The target is 8-oxo-dGTP diphosphatase from Protochlamydia, a member of an enzyme family that breaks down oxidized nucleotides. The binding site consists mainly of loops and the ends of neighbouring strands, and the binder is a 64-residue minibinder with three helices. All structures and outcomes here are computed rather than measured, so every effect on binding is a prediction.

Target sequence: MRKMSEFFKNRPNDFFSNLRVVICFIEYKDTILFLQRSKSLIAPLKWAIPGGKVEKEESNFAALKREIFEELALKIDNREKINLINNVFVRHAFADYELILYRWITYEKPAITLNSNEHVNFIWSPFLKILNLDLIEGQLEAFKLVYENDYSFIRDYGRQ

Starting binder: MEELKKKLKEVLRKLGNDPMNQMLMEQVDKPVTEERLKAGIEEYEEDYRVQQRFRGESEEEEEE

The predicted pose of the binder on its target:
Amino acid sequence: MRKMSEFFKNRPNDFFSNLRVVICFIEYKDTILFLQRSKSLIAPLKWAIPGGKVEKEESNFAALKREIFEELALKIDNREKINLINNVFVRHAFADYELILYRWITYEKPAITLNSNEHVNFIWSPFLKILNLDLIEGQLEAFKLVYENDYSFIRDYGRQ
Amino acid sequence: MEELKKKLKEVLRKLGNDPMNQMLMEQVDKPVTEERLKAGIEEYEEDYRVQQRFRGESEEEEEE
Repeated sequence: MRKMSEFFKNRPNDFFSNLRVVICFIEYKDTILFLQRSKSLIAPLKWAIPGGKVEKEESNFAALKREIFEELALKIDNREKINLINNVFVRHAFADYELILYRWITYEKPAITLNSNEHVNFIWSPFLKILNLDLIEGQLEAFKLVYENDYSFIRDYGRQ
Repeated sequence: MEELKKKLKEVLRKLGNDPMNQMLMEQVDKPVTEERLKAGIEEYEEDYRVQQRFRGESEEEEEE
């Protein structure tokens, strides 16, 4: 039985975790970067948005810069426009965590170098083909939270 | 309750030692209902079965 993620605007009273996770929708033209997890990891071979855990005494943005560099060998220039879109609280199976959603619109296509120990592939997926990816649970909902107001066709995508 | 947490830890250990696994291991001892612990066990046992399926199953390479 597949377990659906629950998303909350405000921290629930029975939410005892202080775990924070940052992810970044890296966009080039009408495509978004997804990474494929190694078959030896949890959620094997599923696709996910780049990101990771915020460490102790680390700010959300510092964690984002570190994770993007570790996963993709990309340096985030402090002058680049990376927008914080939303902070939500997520409950999935036994784990509770805060999810911080960033969007980075790039104007030159970034060169991608993967960490082969964690990710085995990447794709720049057109918006209309995102549902063709076998995504980690919750990633489609996160995508909708970031992009719903930008593209009305995205809201209708799953109906057909 | 304690038996479910032990079981969940066992399942997570089988899945390897990657950053997401470490993150989940830290969560096992947080206050959580038995229903949620059971959901976690089921989900990550399925992940383990999927991992084994992609390895071409241990039957062929199990000996050598």

At the start, the binder's Leu8, Leu24, Val28 and Tyr44 gather around target Phe94, while its Leu15 and Met20 rest against target Ile42. Binder Asp18, Glu26 and Arg36 form salt bridges with target Arg37, Lys53 and Asp96, respectively. Each variant mutates the baseline, meaning the best binder so far, and is compared with it.

## Variant 1

With Leu8 to Gln in helix 1 and Ala39 to Leu in helix 3, the modelled interface deteriorates. Gln8 still lies against target Phe94, but offers the ring a polar amide in place of a hydrocarbon, plausibly a poorer match. Leu39 only grazes target Arg2, Lys3 and Ala93, whereas the alanine packed against Lys3. Neither mutation is kept.

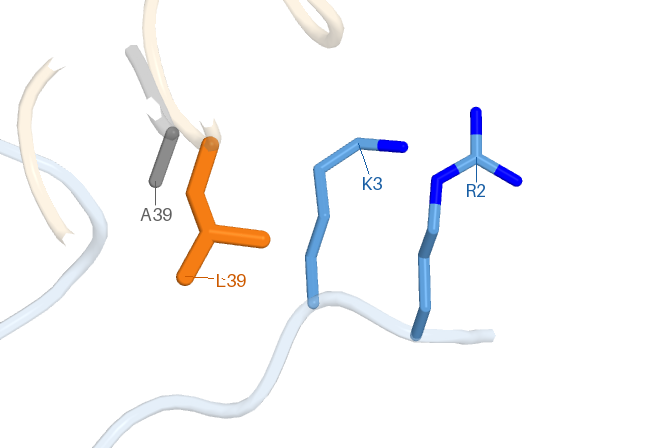
Ala39 to Leu near target Arg2 and Lys3, with the old side chain gray, the new one orange and target residues blue. Here and below, any dashes link polar atoms that lie close in one sampled model; a bond that most other predictions lack is treated as absent in the text.

## Variant 2

The modelled interface deteriorates with Glu42 to His and Phe54 to Met, both in helix 3. His42 gains a hydrogen bond to the backbone of target Met1, and Met54 preserves the phenylalanine's contacts with target Lys39 and Leu45. Elsewhere, binder Glu26 loses its salt bridge to target Lys53, which may outweigh the gain. The baseline stands.

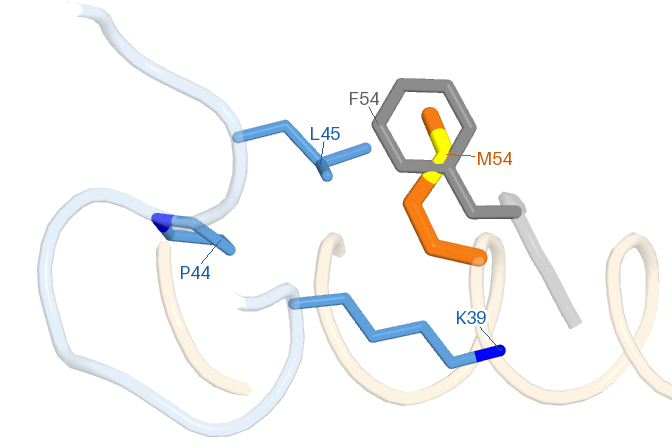
Phe54 to Met beside target Lys39, Pro44 and Leu45.

## Variant 3

Leu8 to Phe, Asp18 to Met and Arg36 to Gln make the modelled interface deteriorate sharply. No reliable pose emerges, so only the old contacts can guide us. Asp18, in the loop before helix 2, paired with target Arg37. Arg36, in helix 3, paired with target Asp96 and hydrogen-bonded to the backbone of target Ala93, Phe94 and Ala95. Removing both charges probably contributes, and the variant is dropped.

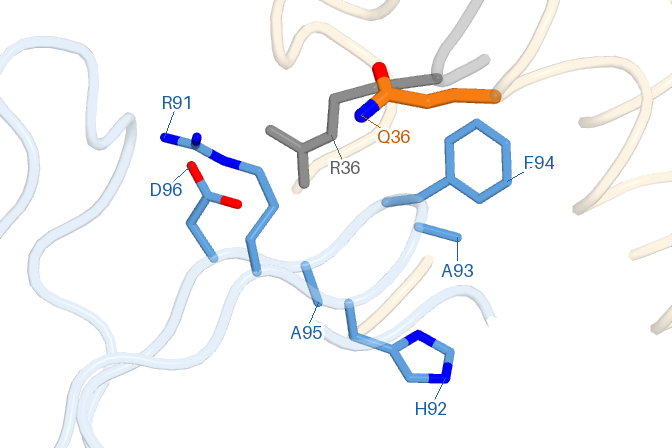
Arg36 to Gln beside the target segment from Arg91 to Asp96.

## Variant 4

Here Asp18 to Gln and Arg36 to Ser accompany Leu24 to Met in helix 2, and the modelled interface deteriorates. The binder's placement is again uncertain. Neutral side chains cannot form the two salt bridges, and serine is probably too short to reproduce arginine's backbone bonds. Leu24 also touched target Phe94, so the cause stays unresolved. Nothing carries forward.

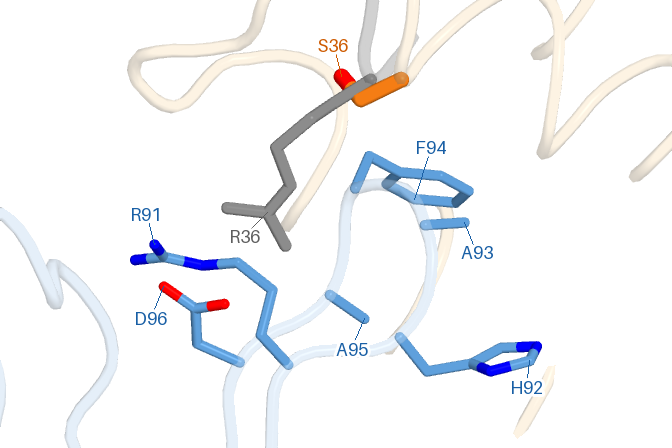
Arg36 to Ser with target Arg91 through Asp96.

## Variant 5

Combining Leu15 to Gln, Pro31 to Ile and Tyr44 to Phe, this variant shows a large deterioration of the modelled interface and has no trustworthy pose. Leu15, in helix 1, covered target Ile42; Pro31, in a loop, met target Phe16; and Tyr44, in helix 3, touched target Ile42 and Phe94. Added polarity beside Ile42 or a less constrained loop could be responsible. All three are discarded.

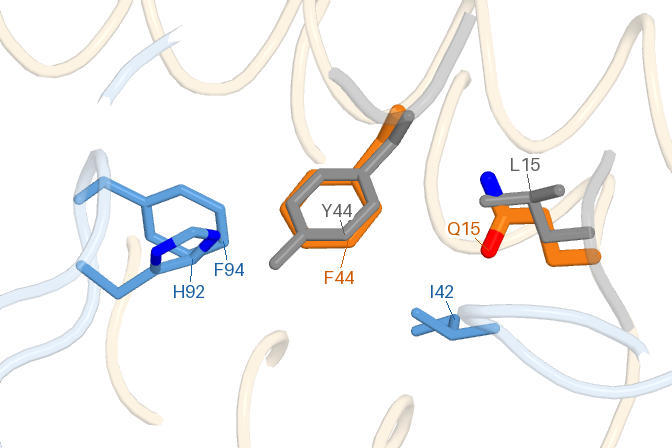
Tyr44 to Phe and Leu15 to Gln around target Ile42, His92 and Phe94.

## Variant 6

Leu12 to Ile, Asp18 to Val and Pro31 to Met cause the modelled interface to deteriorate severely, leaving no dependable pose. Leu12, in helix 1, had only glancing target contacts. Valine cannot replace the charge that Asp18 offered target Arg37, and methionine lacks proline's backbone constraint, though neither effect is isolated. The baseline is retained.

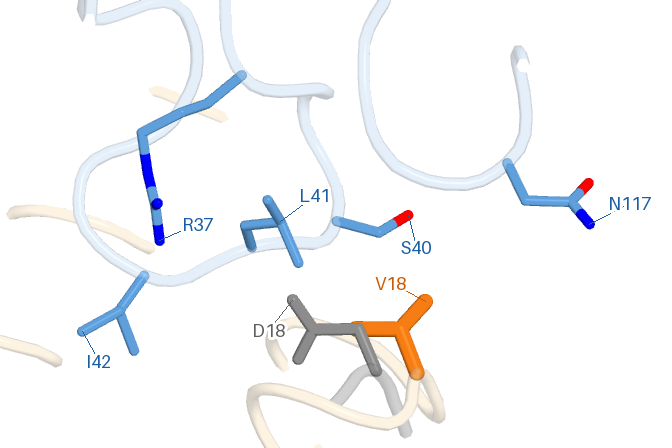
Asp18 to Val near target Arg37, Ser40, Leu41 and Ile42.

## Variant 7

With Ala39 to Leu, Val50 to Glu and Phe54 to Ala, all in helix 3, the modelled interface improves. Glu50 keeps the valine's contact with target Pro44 and adds a salt bridge to target Arg2, which binder Glu43 now pairs with too. Leu39 packs against target Lys3, while Ala54 gives up most of the contact with target Lys39 and Leu45. Charge pairing at Arg2 is an attractive explanation, but the credit is shared. All three enter the baseline.

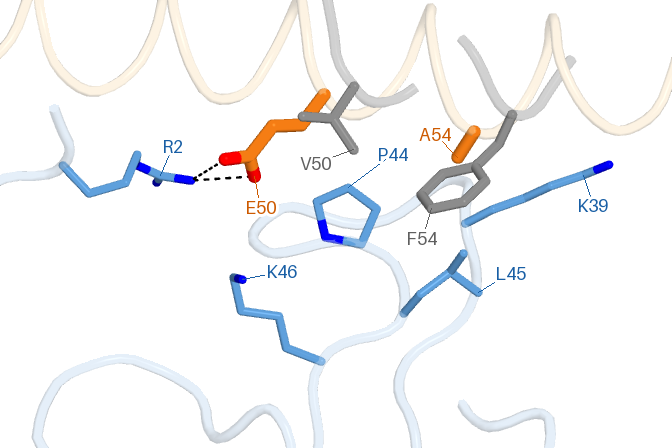
Phe54 to Ala and Val50 to Glu with target Arg2, Lys39, Pro44 and Leu45.

## Variant 8

A steep deterioration of the modelled interface follows Arg36 to Val and Leu39 to Phe. The complex cannot be placed with confidence. Valine has no side-chain donors for the target backbone around Phe94 and no charge for target Asp96, and phenylalanine may be too bulky where Leu39 met target Lys3. Both are rejected.

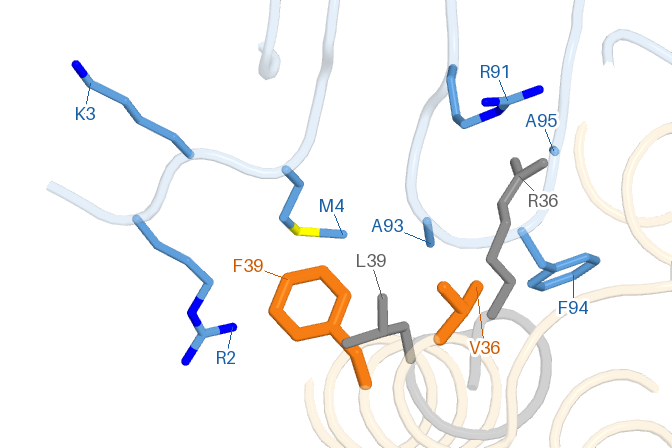
Arg36 to Val and Leu39 to Phe near target Lys3, Arg91, Ala93 and Phe94.

## Variant 9

Pro31 to Gly, Glu50 to Gln and Ser58 to Glu make the modelled interface deteriorate. Gly31 loses the contact with target Phe16. Gln50 still touches target Pro44 but loses the salt bridge to target Arg2, as does binder Glu43. In the binder's tail, Glu58 gains a salt bridge to target Lys39, apparently too little to compensate. The baseline stays.

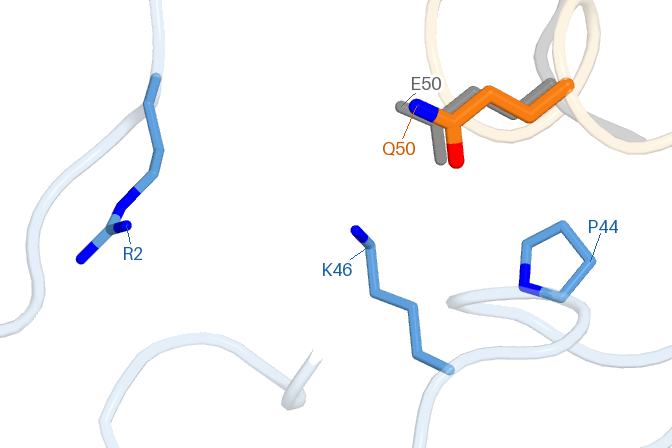
Glu50 to Gln beside target Arg2, Pro44 and Lys46.

## Variant 10

After Lys5 to Arg in helix 1 and Glu43 to Val, the modelled interface is essentially unchanged. Position 5 has no lasting target contact either way. Val43 still packs against target Arg2 and Ala93, but gives up the salt bridge to Arg2 and hydrogen bonds to target His92 and the Lys3 backbone. Those polar contacts seem dispensable here, perhaps because binder Glu50 still pairs with Arg2. Neither mutation is adopted.

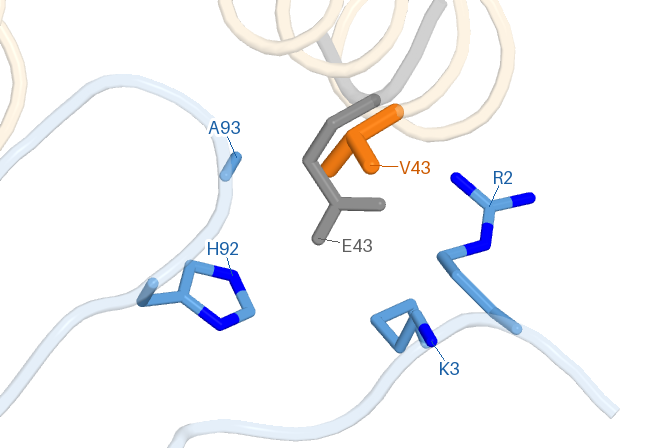
Glu43 to Val among target Arg2, Lys3, His92 and Ala93.

## Variant 11

The modelled interface improves with Asn21 to Arg in helix 2 and Ser58 to Asp in the tail. Arg21 only brushes target Ile42, as the asparagine did, and position 58 remains without a stable target contact. Binder Asp18 gains packing against Ile42, but the contacts do little to explain the result. Both mutations join the baseline.

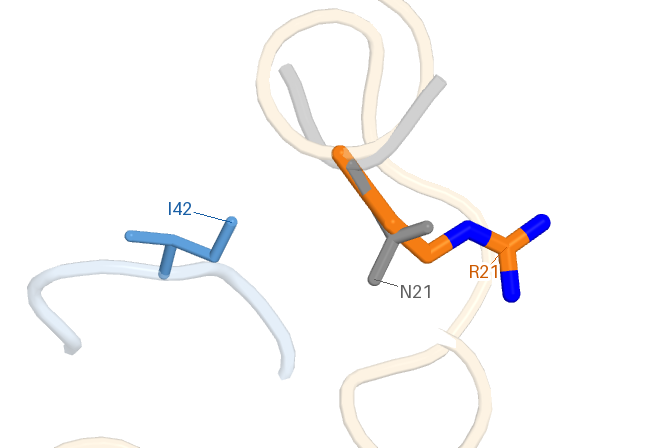
Asn21 to Arg near target Ile42.

## Variant 12

Arg36 to Glu, Glu42 to Gln and Asp47 to Pro, all in helix 3, make the modelled interface deteriorate greatly. Glu36 pairs with target Arg91, replacing a close approach of like charges, but loses the three backbone bonds and the salt bridge to target Asp96. Pro47 loses contact with target Ile42 and the Ala43 backbone, and may distort the helix. Position 42 stays out of steady contact. The variant is set aside.

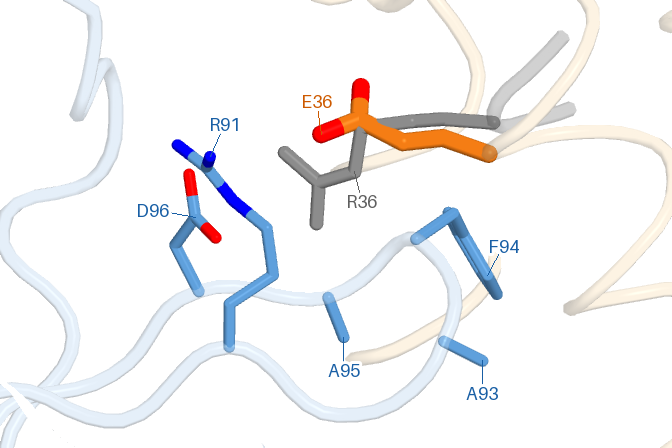
Arg36 to Glu with target Arg91, Ala93, Phe94, Ala95 and Asp96.

## Variant 13

With Lys30 to Asn, in the loop after helix 2, and Glu62 to Asp, in the tail, the modelled interface improves. Asn30 settles against target Phe16, which the lysine only skimmed, and binder Gln27 adds packing against target Ser17. Position 62 has no persistent target contact, so a closer fit of the loop is the likelier cause, though unproven. This becomes the baseline.

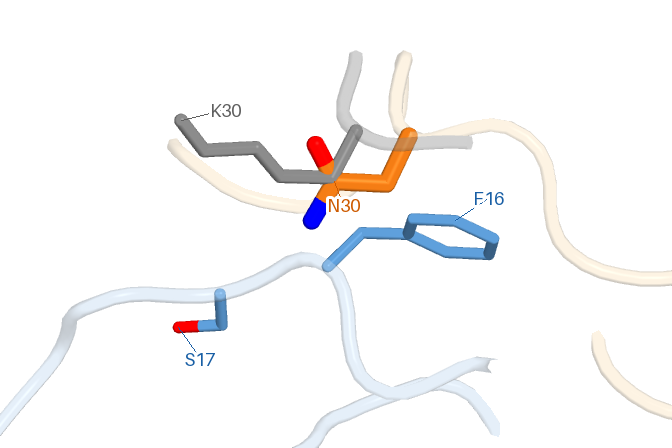
Lys30 to Asn beside target Phe16 and Ser17.

## Variant 14

Asp18 to Glu and Met23 to Gln lead the modelled interface to deteriorate. Glu18 keeps its charge and its contacts with target Ile42, yet loses the salt bridge to target Arg37, suggesting that length matters here. Gln23, in helix 2, adds a hydrogen bond to target Lys53, while binder Glu26 loses its salt bridge to that lysine. The baseline remains in place.

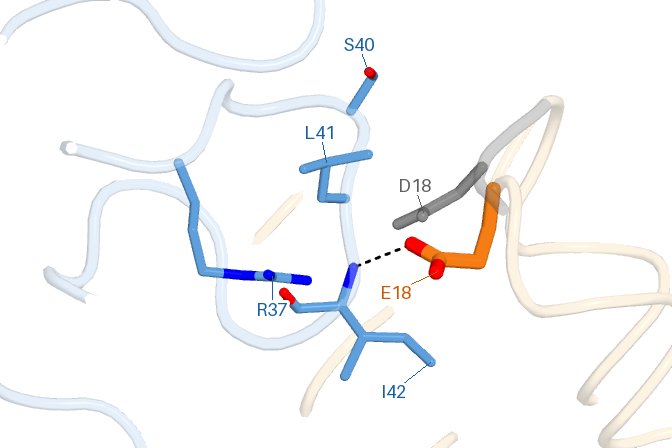
Asp18 to Glu with target Arg37, Ser40, Leu41 and Ile42.

## Variant 15

The modelled interface deteriorates markedly under Arg21 to Tyr and Gln22 to Leu, both in helix 2. Tyr21 packs more fully against target Ile42, and position 22 still has no steady partner. However, binder Leu24 moves from target Phe94 to Ala95, and binder Asp47 loses its bond to the target Ala43 backbone. The extra bulk may shift the binder's seating. Neither mutation is retained.

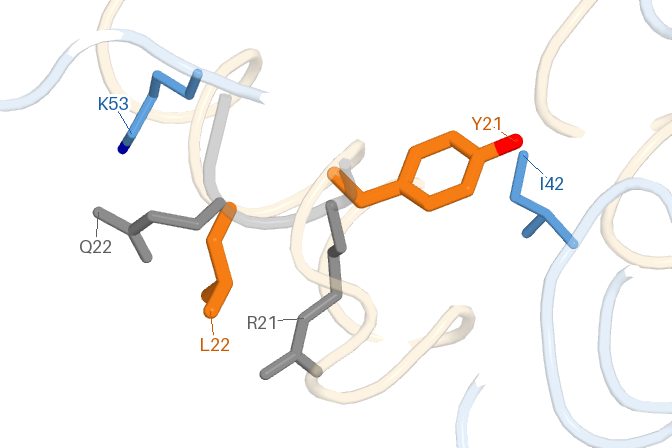
Arg21 to Tyr and Gln22 to Leu near target Ile42 and Lys53.

## Variant 16

Leu39 to Ile and Ala54 to Leu leave the modelled interface about level. Ile39 keeps target Ala93 but releases Lys3, while Leu54 extends its contacts from target Lys39 to Pro44 and Leu45. Binder Glu43 and Asp47 both lose salt bridges to target Arg2, so gains and losses may cancel. The baseline is unchanged.

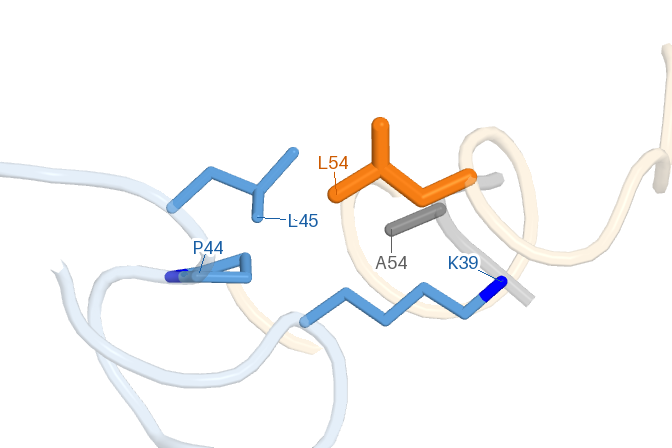
Ala54 to Leu beside target Lys39, Pro44 and Leu45.

## Variant 17

With Leu24 to Gln and Glu43 to Val, the modelled interface deteriorates substantially. Gln24 only grazes target Phe94, where leucine packed. Val43 touches target Ala93 but loses the glutamate's polar contacts, and binder Glu50 also loses its salt bridge to target Arg2. Because Glu43 to Val was tolerated in variant 10, the polar residue at 24 is the main suspect, although the baseline has since changed. Both are dropped.

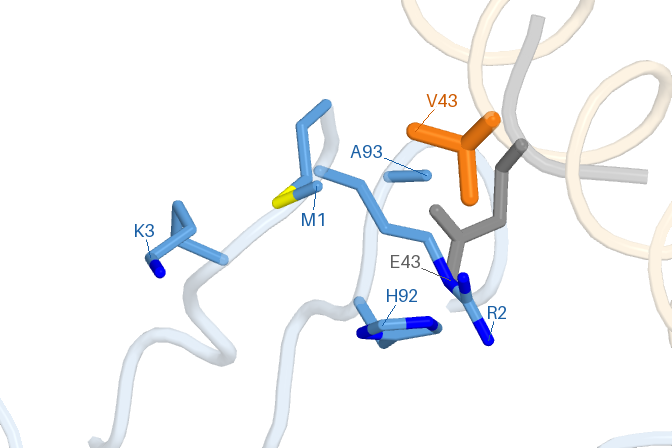
Glu43 to Val near target Arg2, Lys3, His92 and Ala93.

## Variant 18

Leu8 to Tyr and Leu12 to Tyr bring a large deterioration of the modelled interface. Tyr8 still meets target Phe94, but Tyr12 loses even its faint contact with that ring, and binder Leu24 is displaced from it. Two large aromatics may crowd the binder's core and disturb the surface it presents. The baseline holds.

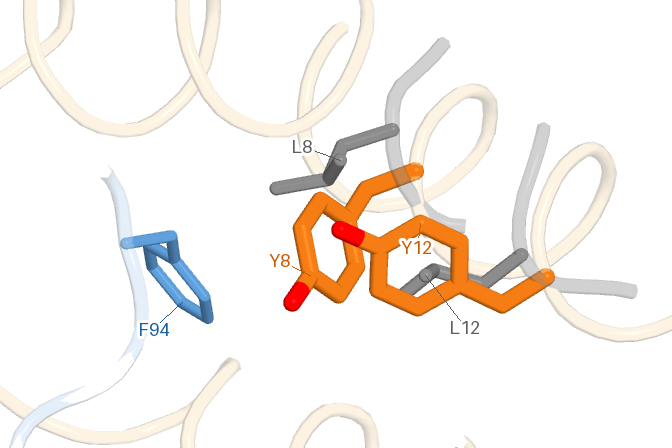
Leu8 to Tyr and Leu12 to Tyr near target Phe94.

## Variant 19

Given Arg36 to Gln and Glu43 to Asp, the modelled interface deteriorates. Gln36 keeps only the backbone bond to target Ala93, losing those to Phe94 and Ala95 and the salt bridge to Asp96. The shorter Asp43 still bonds to target His92 but no longer reaches Arg2 or Lys3. Position 43 tolerated valine in variant 10, which points toward the lost arginine without proving it. Neither mutation is carried forward.

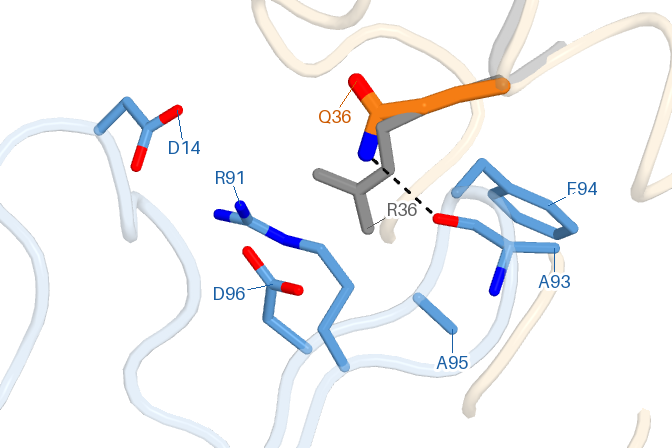
Arg36 to Gln with target Arg91, Ala93, Phe94, Ala95 and Asp96.

## The resulting design

The best design is variant 13, which combines Asn21 to Arg, Lys30 to Asn, Ala39 to Leu, Val50 to Glu, Phe54 to Ala, Ser58 to Asp and Glu62 to Asp. Its modelled interface improves greatly on the start and is predicted with confidence.

Final binder: MEELKKKLKEVLRKLGNDPMRQMLMEQVDNPVTEERLKLGIEEYEEDYREQQRARGEDEEEDEE

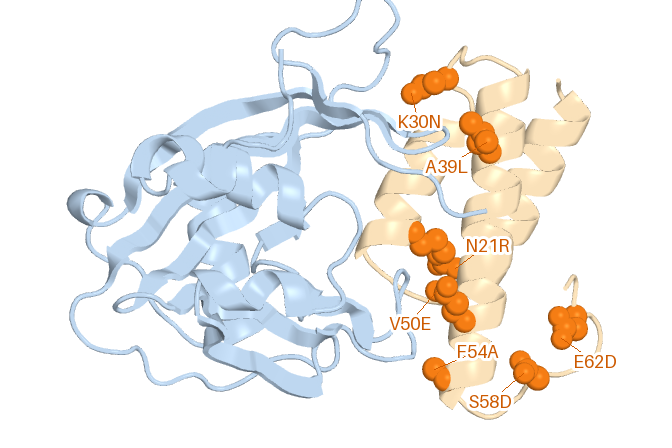
The whole final complex, with the target pale blue, the binder pale orange and side chains that differ from the start as orange spheres.

## What the target wants

The predictions favor hydrophobic cover for target Phe94 and Ile42, supplied by binder Leu8, Leu15, Met20, Leu24, Val28 and Tyr44. Around this patch, they favor Arg36 for the target's Ala93 to Ala95 backbone and Asp96, and the short Asp18 for target Arg37. Every variant replacing either residue fares worse, though always alongside other mutations.

At the edges, the models favor acidic side chains facing target Arg2, notably Glu50, along with Glu26 facing target Lys53, and Asn30 and Pro31 against target Phe16. Binder positions 43 and 54 appear more forgiving.

The predictions argue against polar replacements for the leucines at 8, 15 and 24, bulky aromatics at 8, 12 and 21, and proline within helix 3. They also disfavor gaining one peripheral contact at the cost of an established network of salt bridges and backbone hydrogen bonds.